The target was the YgjP-like metallopeptidase domain-containing protein; the chain modelled may be one domain of it. Every structure and every outcome described here was computed, and no assay has tested whether any of these designs binds.

Target sequence: MVRRKDFKSEVYQLAKEIGVKVMEIHMRKMRNKWASCSSRGRLTFDPAILRMPDRKRYEIVLHELLHLRYPNDGRMFKTRLSTYLEKALSGGASDKR

The binder was an antibody Fv, a heavy and a light variable domain, numbered sequentially along each chain.

Starting binder, heavy then light: VH: QVQLVQSGAEVKKPGSSVKVSCKASGGTSSIYILSWVRQAPGQGLEWMGWIATRFGFTNYAQKFQGRVIITADESSNTAYMELNSLKSEDTAVYYCAKEGYYVDDGGDTTFFHAFDIWGQGTMVTVSS VL: DIVLTQTPLSLPVSLGDQASISCRSSQSLLDSDGNTDLHWYLQKPGQSPKLLIYKVSNRASGVPDRFSGSGSGTDFTLKISRVEAEDLGVYFCSQLTDSFRFTFGAGTKLELK

Modelled complex:
């Protein structure tokens, strides 16, 4: 769980680790999904993402960022997502207990 | 404007469970986070936990961890609070309450982290 | 958890008086966003609590300008410039932790002398 300013910083940090550029981050109610991403690097998240457990929040963010870098392939995409997710949780854990 | 309407008063025996409902009407799409707060007779307010209603994630006060279960059914716009292993000390009015928010100048949702709409309360009496 | 200490617990007044209620926290409430999640509620007899002030000093919708909030860090104050009969009841301060858990003060009863 995280506050909005820290969430936006977290997204920019994860984007840097992946090697993608994020232009804008918006917090808006979404009907049928939790996040969206334009090809120009505009990300939109449902505001309730701030209350998600850390693992689920990272998974959603990384899913959107990876679409900017890699062509969508079900098996390869899932493997890359899992790799970045475990790396993010390990790196984040170095500042937490 | 959103209104929160709770289920009616209940009388329970020690060791039993109670499940209180909270139905949102009049614009339920504006609820992100719903809390349960109780008040024993003549006492102050005690926060029990919240639910992110669309996602189902919860956070509980330490005192109630393991005894409280907060759930939500988005299709009926109804949240529930279940309290198990009731004792006489659990006699209280139980409120549901939503967190307030506004849209800032940048178009982002900003939470007050405060309860702007409250249900009418549900009296739960635990006695032998 | 953060403890909020309200003083006084009972505040007798005459209508038209100024009233001042203190809330002190066991630790600073300044968050990483530079905001402070210190809020005030009024509970009138037989009613649900109602939000008065959020984030230290912001009046909720429909709250008269005779209510004002101030403070920073650990010390916060709610002031009523001219008490009216509708202002009688119990005032609670509340806060939200960085772990997203709420706590309340014990309350201050505003009552007629």
């Amino acid at each position: 769980m995280v506050r909005r300013k820290d969430f936006k910083s977290e997204v920019y940090q994860l984007a840097k680790e992946i090697g993608v550029k994020v232009m804008e981050i918006h917090m808006r109610k979404m009907r049928n999904k939790w996040a969206s991403c334009s090809s120009r690097g505009r990300l939109t998240f449902d505001p309730a993402i701030l209350r998600m457990p850390d693992r689920k929040r990272y998974e959603i963010v990384l899913h959107e960022l990876l679409h900017l870098r890699y062509p969508n392939d079900g098996r390869m995409f899932k493997t890359r997502l899992s790799t970045y997710l475990e790396k993010a949780l390990s790196g984040g854990a170095s500042d937490k207990r | 404007q959103v209104q929160l309407v709770q289920s009616g008063a209940e009388v329970k025996k020690p060791g039993s469970s109670v499940k209180v409902s909270c139905k949102a009407s009049g614009g339920t799409s504006s609820i992100y986070i719903l809390s349960w707060v109780r008040q024993a007779p003549g006492q102050g307010l005690e926060w029990m936990g919240w639910i992110a209603t669309r996602f189902g994630f919860t956070n509980y006060a330490q005192k109630f961890q393991g005894r409280v279960i907060i759930t939500a059914d988005e299709s009926s716009n109804t949240a529930y609070m279940e309290l198990n292993s009731l004792k006489s000390e659990d006699t209280a009015v139980y409120y549901c309450a939503k967190e307030g928010y506004y849209v800032d100048d940048g178009g982002d949702t900003t939470f007050f982290h405060a309860f702007d709409i409250w249900g009418q309360g549900t009296m739960v009496t635990v006695s032998s | 958890d953060i403890v909020l200490t309200q003083t006084p617990l009972s505040l007798p007044v005459s209508l038209g008086d100024q009233a001042s209620i203190s809330c002190r926290s066991s630790q600073s409430l300044l968050d990483s966003d530079g905001n402070t999640d210190l809020h005030w509620y009024l509970q009138k007899p037989g009613q649900s609590p109602k939000l008065l002030i959020y984030k230290v000093s912001n009046r909720a919708s429909g709250v008269p300008d005779r209510f004002s909030g101030s403070g920073s860090g650990t010390d916060f104050t709610l002031k009523i410039s001219r008490v009216e009969a509708e202002d009688l009841g119990v005032y609670f301060c509340s806060q939200l932790t960085d772990s997203f858990r709420f706590t309340f003060g014990a309350g201050t009863k505003l009552e007629l002398k």

The modelled site was strongly basic. It joined the target's N-terminal segment (M1 to K8), the strand I25 to R28, the loop K29 to W34, and a patch running from D46 to K56. In the starting model, the light chain gathered D31, D37 and D98 around target R3, with D33 beside R3 and K5 and F100 over M1, V2, R3 and R51. The heavy chain placed F55 and F57 against W34, M52 and P53, paired R54 with D46 and E99 with R51, and reached K8 through D108. Each mutant below was compared with the parent, the best design at that point.

When light D33Y + light F100D were introduced, what we saw was much looser predicted binding, and the parent was kept. D33 had lain against target R3 and K5; Y33 turned to D6 instead. D100 paired with R51 but kept only M1 of the packing made by F100. Tyrosine carries no negative charge to offer this basic segment, which may have contributed.

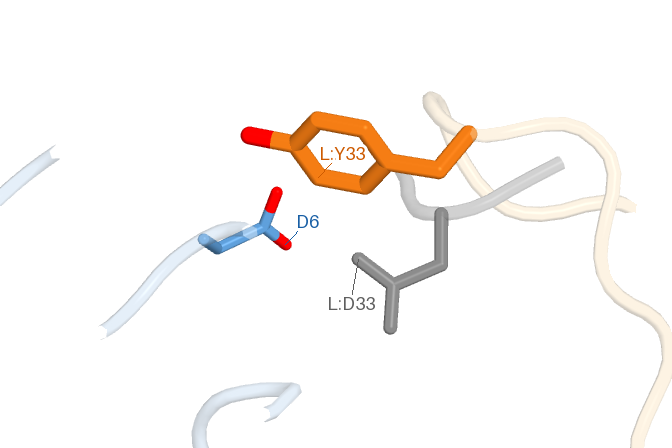
Light D33Y with target D6, the old binder laid onto the new pose; the old side chain is gray, the new one orange and the target blue. Dashes in these pictures mark polar contacts in a single prediction; a bond that most other predictions lack is treated as absent in the text.

Basically, heavy F57P + light D37Q pushed predicted binding downward, so the parent stayed. F57 had covered target M52, P53 and K56, whereas P57 reached only M52. The salt bridge from light D37 to R3 shrank to a marginal contact with Q37. Proline's smaller, non-aromatic surface and glutamine's lack of charge are both plausible causes, and the pair cannot separate them.

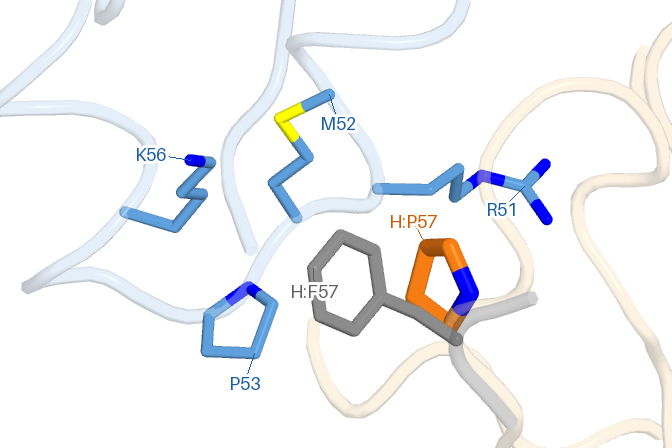
Heavy F57P with target R51, M52, P53 and K56.

According to the structural model, light S32Y + light D98E greatly decreased binding to the target, and neither swap was kept. E98 preserved the salt bridge with target R3. Y32, however, lost the hydrogen bond that S32 had made to D6, and neighboring D33 let go of the K5 backbone. The bulk of tyrosine may have disturbed this part of the light chain.

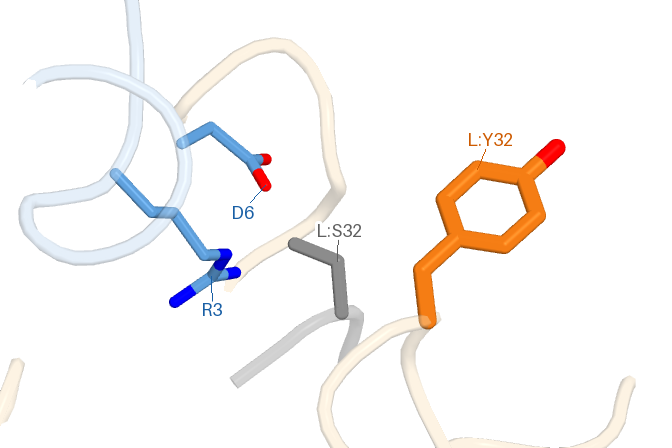
Light S32Y with target R3 and D6.

When heavy Y32R + heavy R54F were introduced, what we saw was essentially steady predicted binding, which left the parent in place. The two positions traded roles: R32 took over the salt bridge with target D46 and the hydrogen bonds to the M30 and R31 backbone, while F54 packed against W34. Y32's old contacts with K29 and P47 were given up. An arginine reaching D46 from either position may have served equally well.

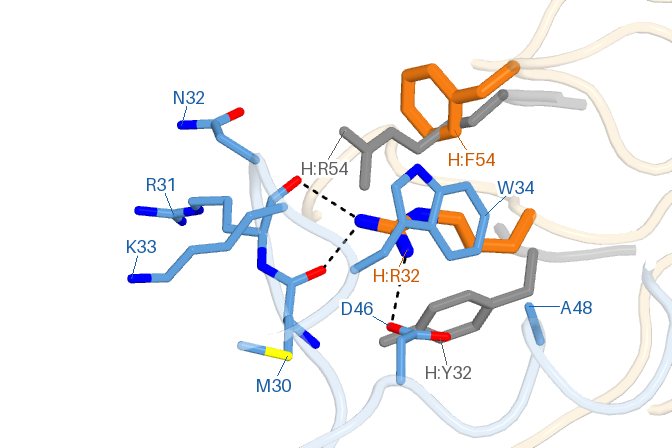
Heavy Y32R and R54F with target M30, R31, N32, K33, W34, D46 and A48, the old binder laid onto the new pose.

Basically, heavy S29V + heavy I33D pushed predicted binding sharply downward, and the parent was retained. S29 had made no lasting contact, while I33 had packed against target R51. The mutant's pose was too uncertain for its new contacts to be read. Aspartate is charged where a nonpolar side chain had sat, a possible cause, though nearby R51 might have been expected to welcome it.

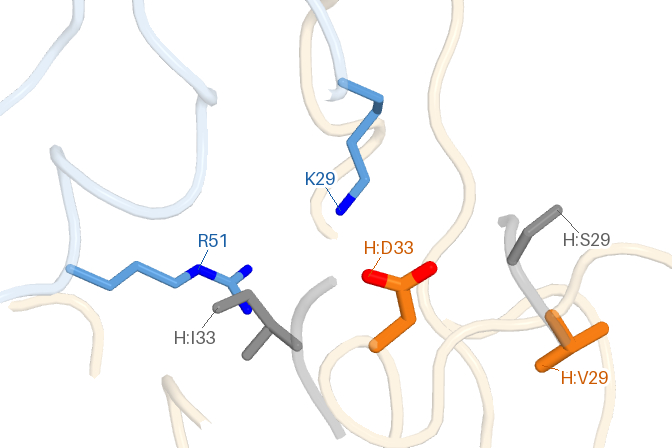
Heavy S29V and I33D with target K29 and R51.

According to the structural model, heavy D108N + light D98N decreased binding to the target, so the parent was unchanged. N108 still met H26 and the M27 backbone but lost the salt bridge with K8. N98 kept a hydrogen bond to R3 in place of its salt bridge. Asparagine is neutral, and giving up two negative charges against a basic surface probably hurt.

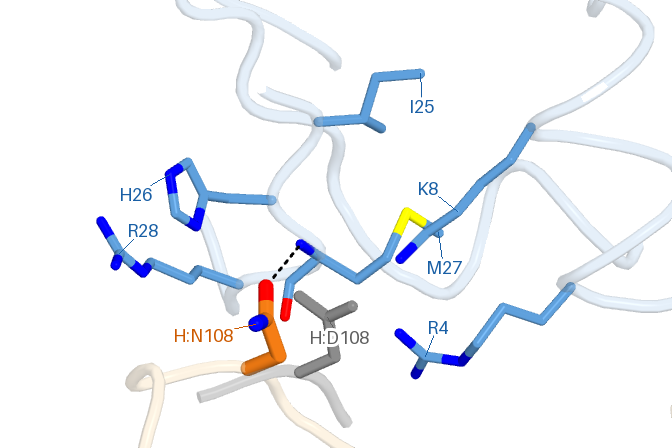
Heavy D108N with target R4, K8, I25, H26, M27 and R28.

When heavy D108T + light F100A were introduced, what we saw was much looser predicted binding; neither was carried forward. T108 lost target K8, H26 and M27 and touched only R4. A100 held on to M1 but not to V2, R3 or R51. Threonine removes a charge and alanine removes an aromatic ring, and either loss could account for the drop.

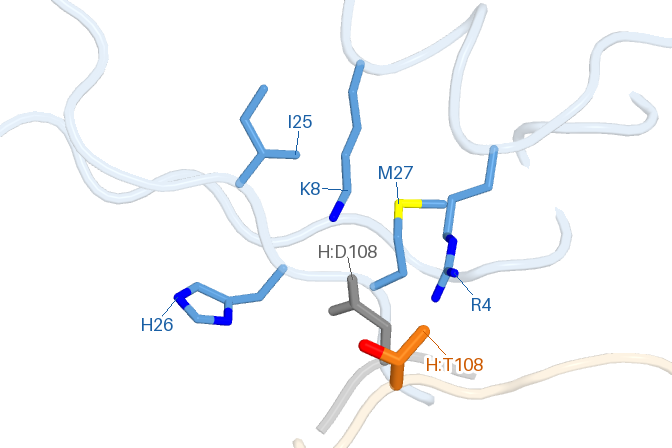
Heavy D108T with target R4, K8, I25, H26 and M27.

Basically, heavy R54L + heavy F55I pushed predicted binding sharply downward, and the parent held. R54 had bridged to target D46, and F55 had packed on W34, D46, A48 and M52. No reliable pose emerged for the mutant, so its contacts explain little. Isoleucine is smaller than phenylalanine and has no ring to set against W34, which may have mattered.

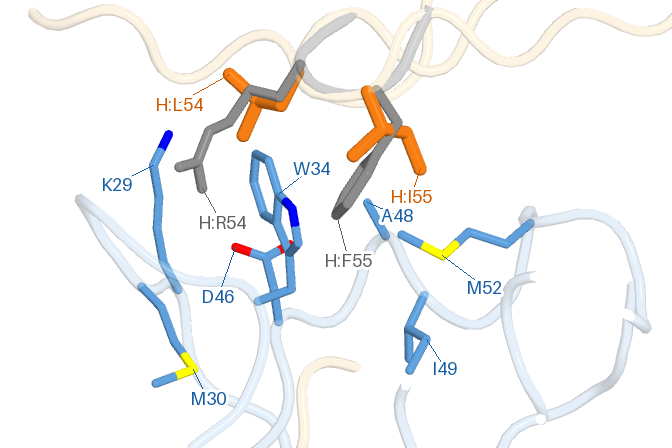
Heavy R54L and F55I with target K29, M30, W34, D46, A48, I49 and M52, the variant laid onto the earlier design's pose.

According to the structural model, heavy F55Y + heavy F57L decreased binding to the target, and the parent was kept. Y55 still packed on W34 and M52 and added K56, but left D46 and A48. L57 kept M52 and P53 and lost K56. Leucine's smaller, non-aromatic side chain may have covered this patch less well.

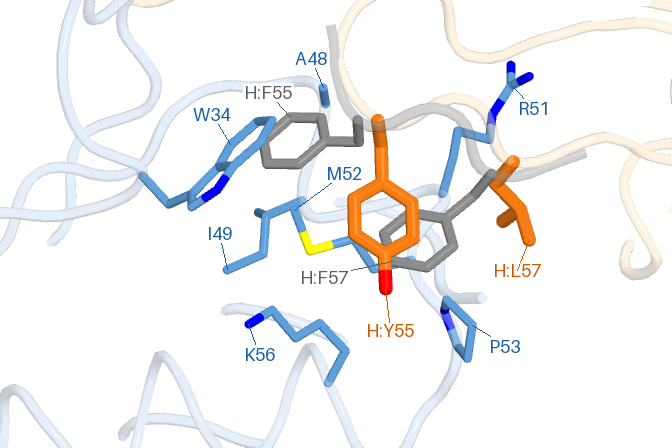
Heavy F55Y and F57L with target W34, A48, I49, R51, M52, P53 and K56.

When heavy N59D + light L96F were introduced, what we saw was roughly steady predicted binding, so the parent did not change. Residue 59 remained at the margin near target M1 with either side chain. F96 packed on R3 and R51, which L96 had scarcely met. The larger ring evidently found contacts, yet they brought no clear predicted gain.

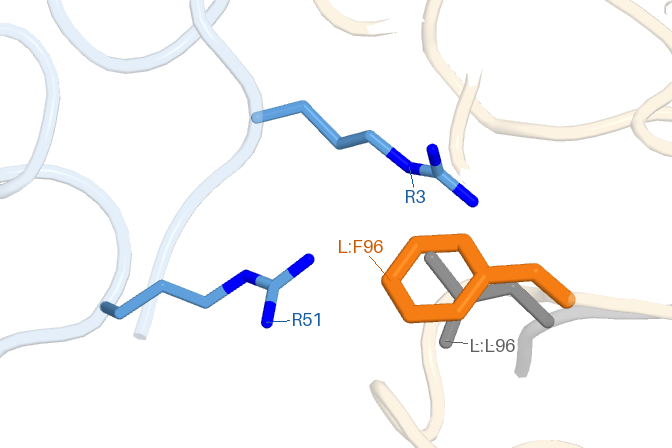
Light L96F with target R3 and R51.

Basically, heavy Y101D + light F100Y pushed predicted binding upward, and both swaps were carried into a new parent. Y101 had made no lasting contact; D101 formed a salt bridge with target K29. Y100 kept M1, V2 and R51, added L50, and made a hydrogen bond to the V2 backbone. Heavy D108 also paired with R4. An acid facing a lysine, and a ring with a polar hydroxyl, both suit their surroundings, though their shares in the gain are unknown.

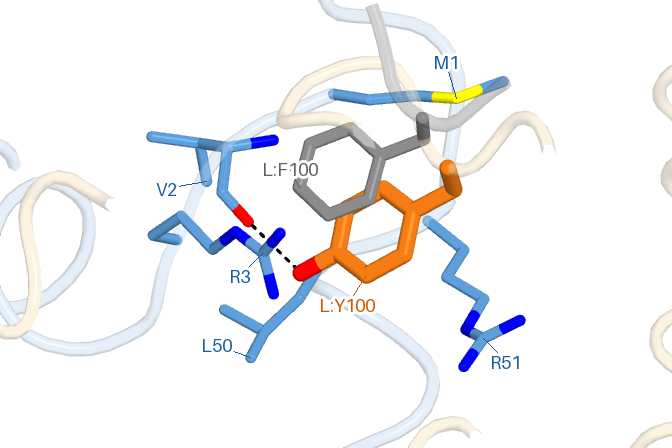
Light F100Y with target M1, V2, R3, L50 and R51.

According to the structural model, heavy I31K + light N35D decreased binding to the target, leaving the parent as it was. K31 gained a salt bridge with target D46, hydrogen bonds to the M30 and K33 backbone, and packing on W34, where I31 had made no lasting contact. Residue 35 touched nothing before or after. These contacts do not explain the loss, but the whole pose shifted, which may have cost more than the lysine gained.

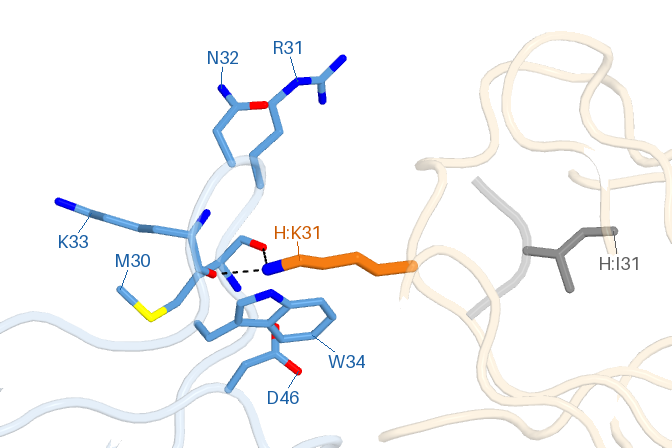
Heavy I31K with target M30, R31, N32, K33, W34 and D46, the old binder laid onto the new pose.

When heavy A52I + heavy R54G were introduced, what we saw was tighter predicted binding, and both swaps joined the parent. I52 packed on target R51, which A52 had not reached. G54 made no contact, so the salt bridge with D46 and the hydrogen bonds to the M30 and R31 backbone disappeared. Isoleucine's larger nonpolar surface may have more than repaid that loss, though the two effects were not separated.

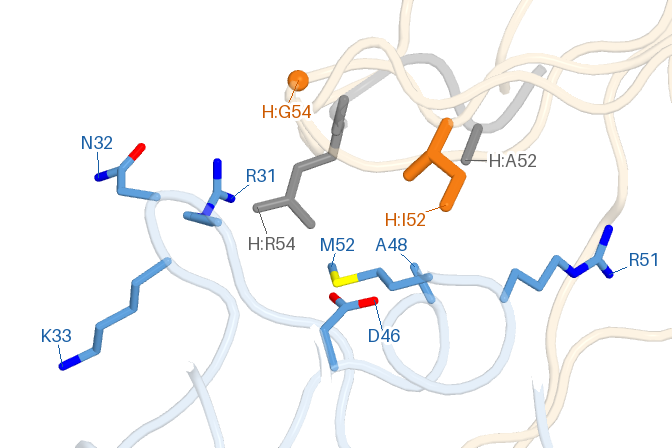
Heavy A52I and R54G with target R31, N32, K33, D46, A48, R51 and M52.

Basically, heavy D108G + heavy H113G pushed predicted binding downward, and the parent remained. D108 had paired with target R4 and K8 and held the M27 backbone; G108 made no lasting contact. G113 lost the hydrogen bond to R3. Neighboring T109 also lost its backbone pairing with M27. Glycine has no side chain to replace what was removed, a likely reason for the drop.

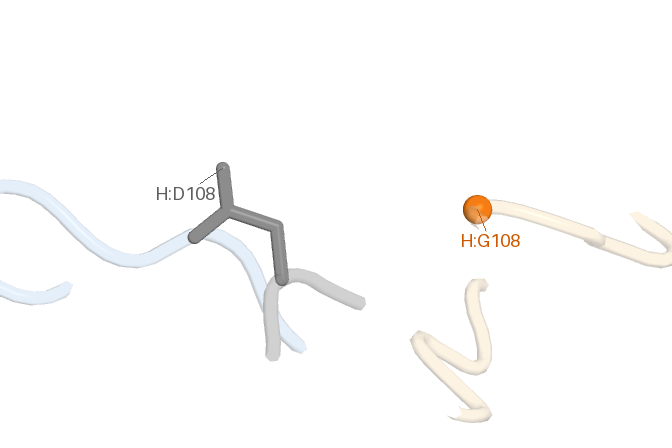
Heavy D108G, the old binder laid onto the new pose, with no target residue close enough to be drawn.

According to the structural model, heavy I33P + heavy E99D decreased binding to the target, so neither was adopted. P33 still packed on R51, and D99 still formed a salt bridge with it. The listed contacts therefore do not explain the loss. Proline's rigidity may have strained the loop, but that is only a guess.

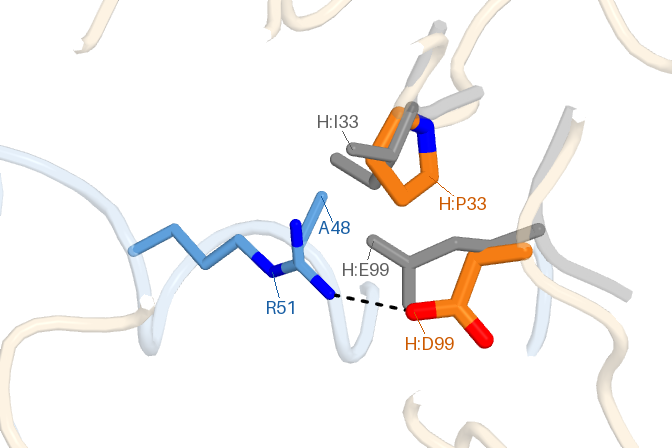
Heavy I33P and E99D with target A48 and R51.

When light D33T + light S99G were introduced, what we saw was looser predicted binding, and the parent stood. D33 had packed on target R3, R4 and K5 and hydrogen-bonded to the backbone of R4 and K5; T33 kept only the packing on R3. Residue 99 stayed at the edge of M1 throughout. Threonine is neutral and may suit this basic stretch less well than aspartate.

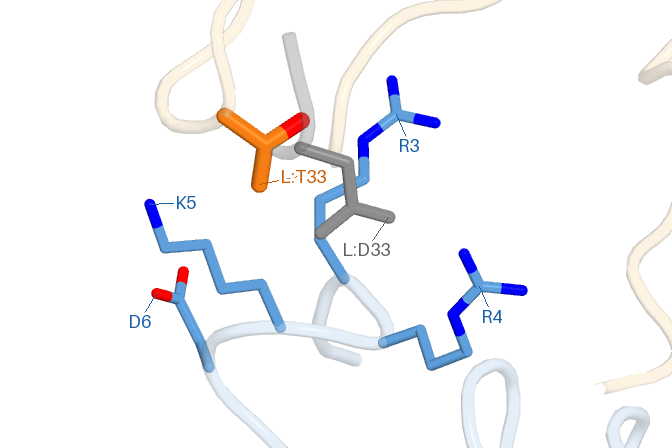
Light D33T with target R3, R4, K5 and D6.

Basically, light D31N + light S32L pushed predicted binding sharply downward, and the parent was retained. N31 still packed on target R3 but lost the salt bridge. L32 only grazed D6, to which S32 had hydrogen-bonded. Heavy I52 also came away from R51. Leucine cannot hydrogen-bond through its side chain, and asparagine has no charge, so both swaps may have contributed.

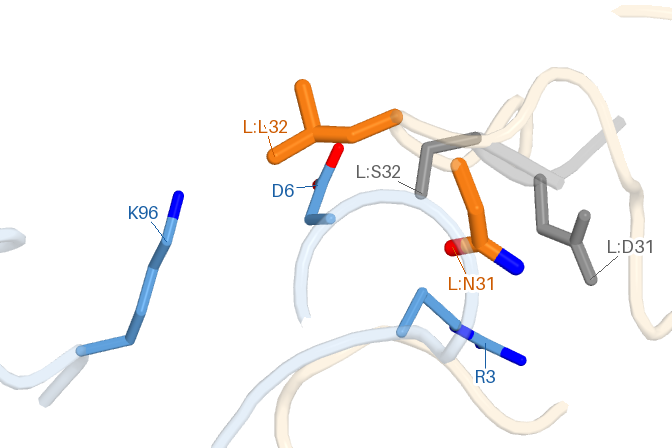
Light D31N and S32L with target R3, D6 and K96.

According to the structural model, light D37E + light S99D decreased binding to the target, and the parent was kept. E37 carried the same charge as D37 but lost its salt bridge with R3. D99 stayed at the margin near M1, and heavy H113 lost its hydrogen bond to R3. The longer glutamate may have fitted poorly here.

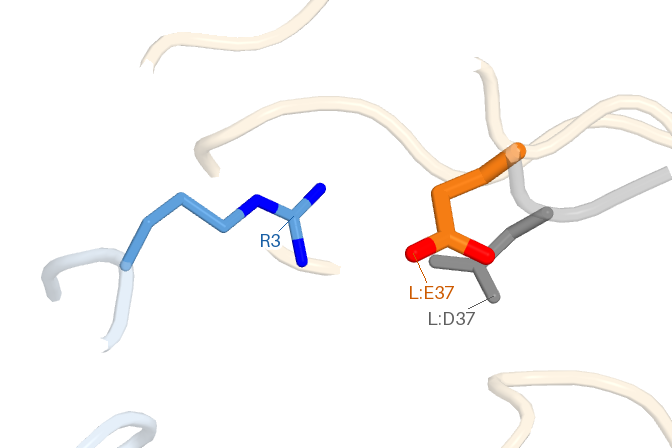
Light D37E with target R3.

The best design overall was therefore the parent carrying heavy A52I, R54G and Y101D with light F100Y, predicted to bind far better than the starting binder.

Final binder, heavy then light: VH: QVQLVQSGAEVKKPGSSVKVSCKASGGTSSIYILSWVRQAPGQGLEWMGWIITGFGFTNYAQKFQGRVIITADESSNTAYMELNSLKSEDTAVYYCAKEGDYVDDGGDTTFFHAFDIWGQGTMVTVSS VL: DIVLTQTPLSLPVSLGDQASISCRSSQSLLDSDGNTDLHWYLQKPGQSPKLLIYKVSNRASGVPDRFSGSGSGTDFTLKISRVEAEDLGVYFCSQLTDSYRFTFGAGTKLELK

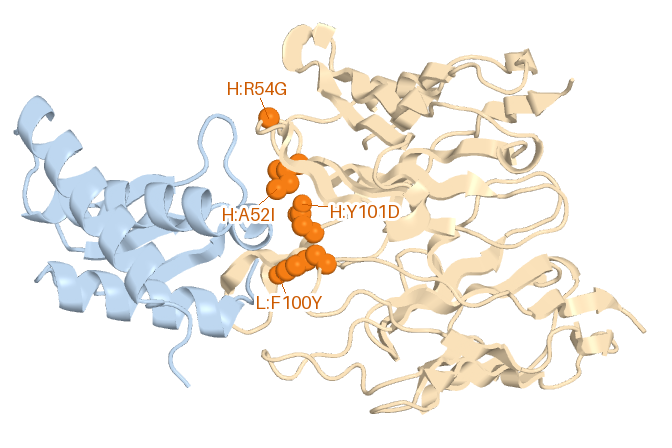
The whole final complex, target pale blue and binder pale orange, with the side chains that differ from the start as orange spheres.

The predictions favor a binder that answers this target's basic surface with well-placed acids. On the light chain, D31, D33, D37 and D98 surround R3 and its neighbors, and every mutant that altered one of them fared worse. Charge alone was not enough: glutamate at 37 lost its bridge, and glutamate at 98 kept its own in a mutant that still did badly. On the heavy chain, D108 should stay acidic, since asparagine, threonine and glycine all appeared in weaker mutants. E99 serves R51, and D101 offers a partner for K29.

Aromatic side chains are favored at heavy 55 and 57, against W34, M52, P53 and K56, and at light 100, where tyrosine did well while aspartate and alanine did not. Heavy 33 appears to want its isoleucine and heavy 52 a nonpolar side chain over R51. Light 32 seems to need something small and polar near D6. Arginine at heavy 54 looks dispensable, as glycine there accompanied a predicted gain.

What to avoid is neutralizing the acids, trimming the aromatic rings, or putting bulk at light 32. Because swaps were always made in pairs, each of these lessons is a leaning, not a proof.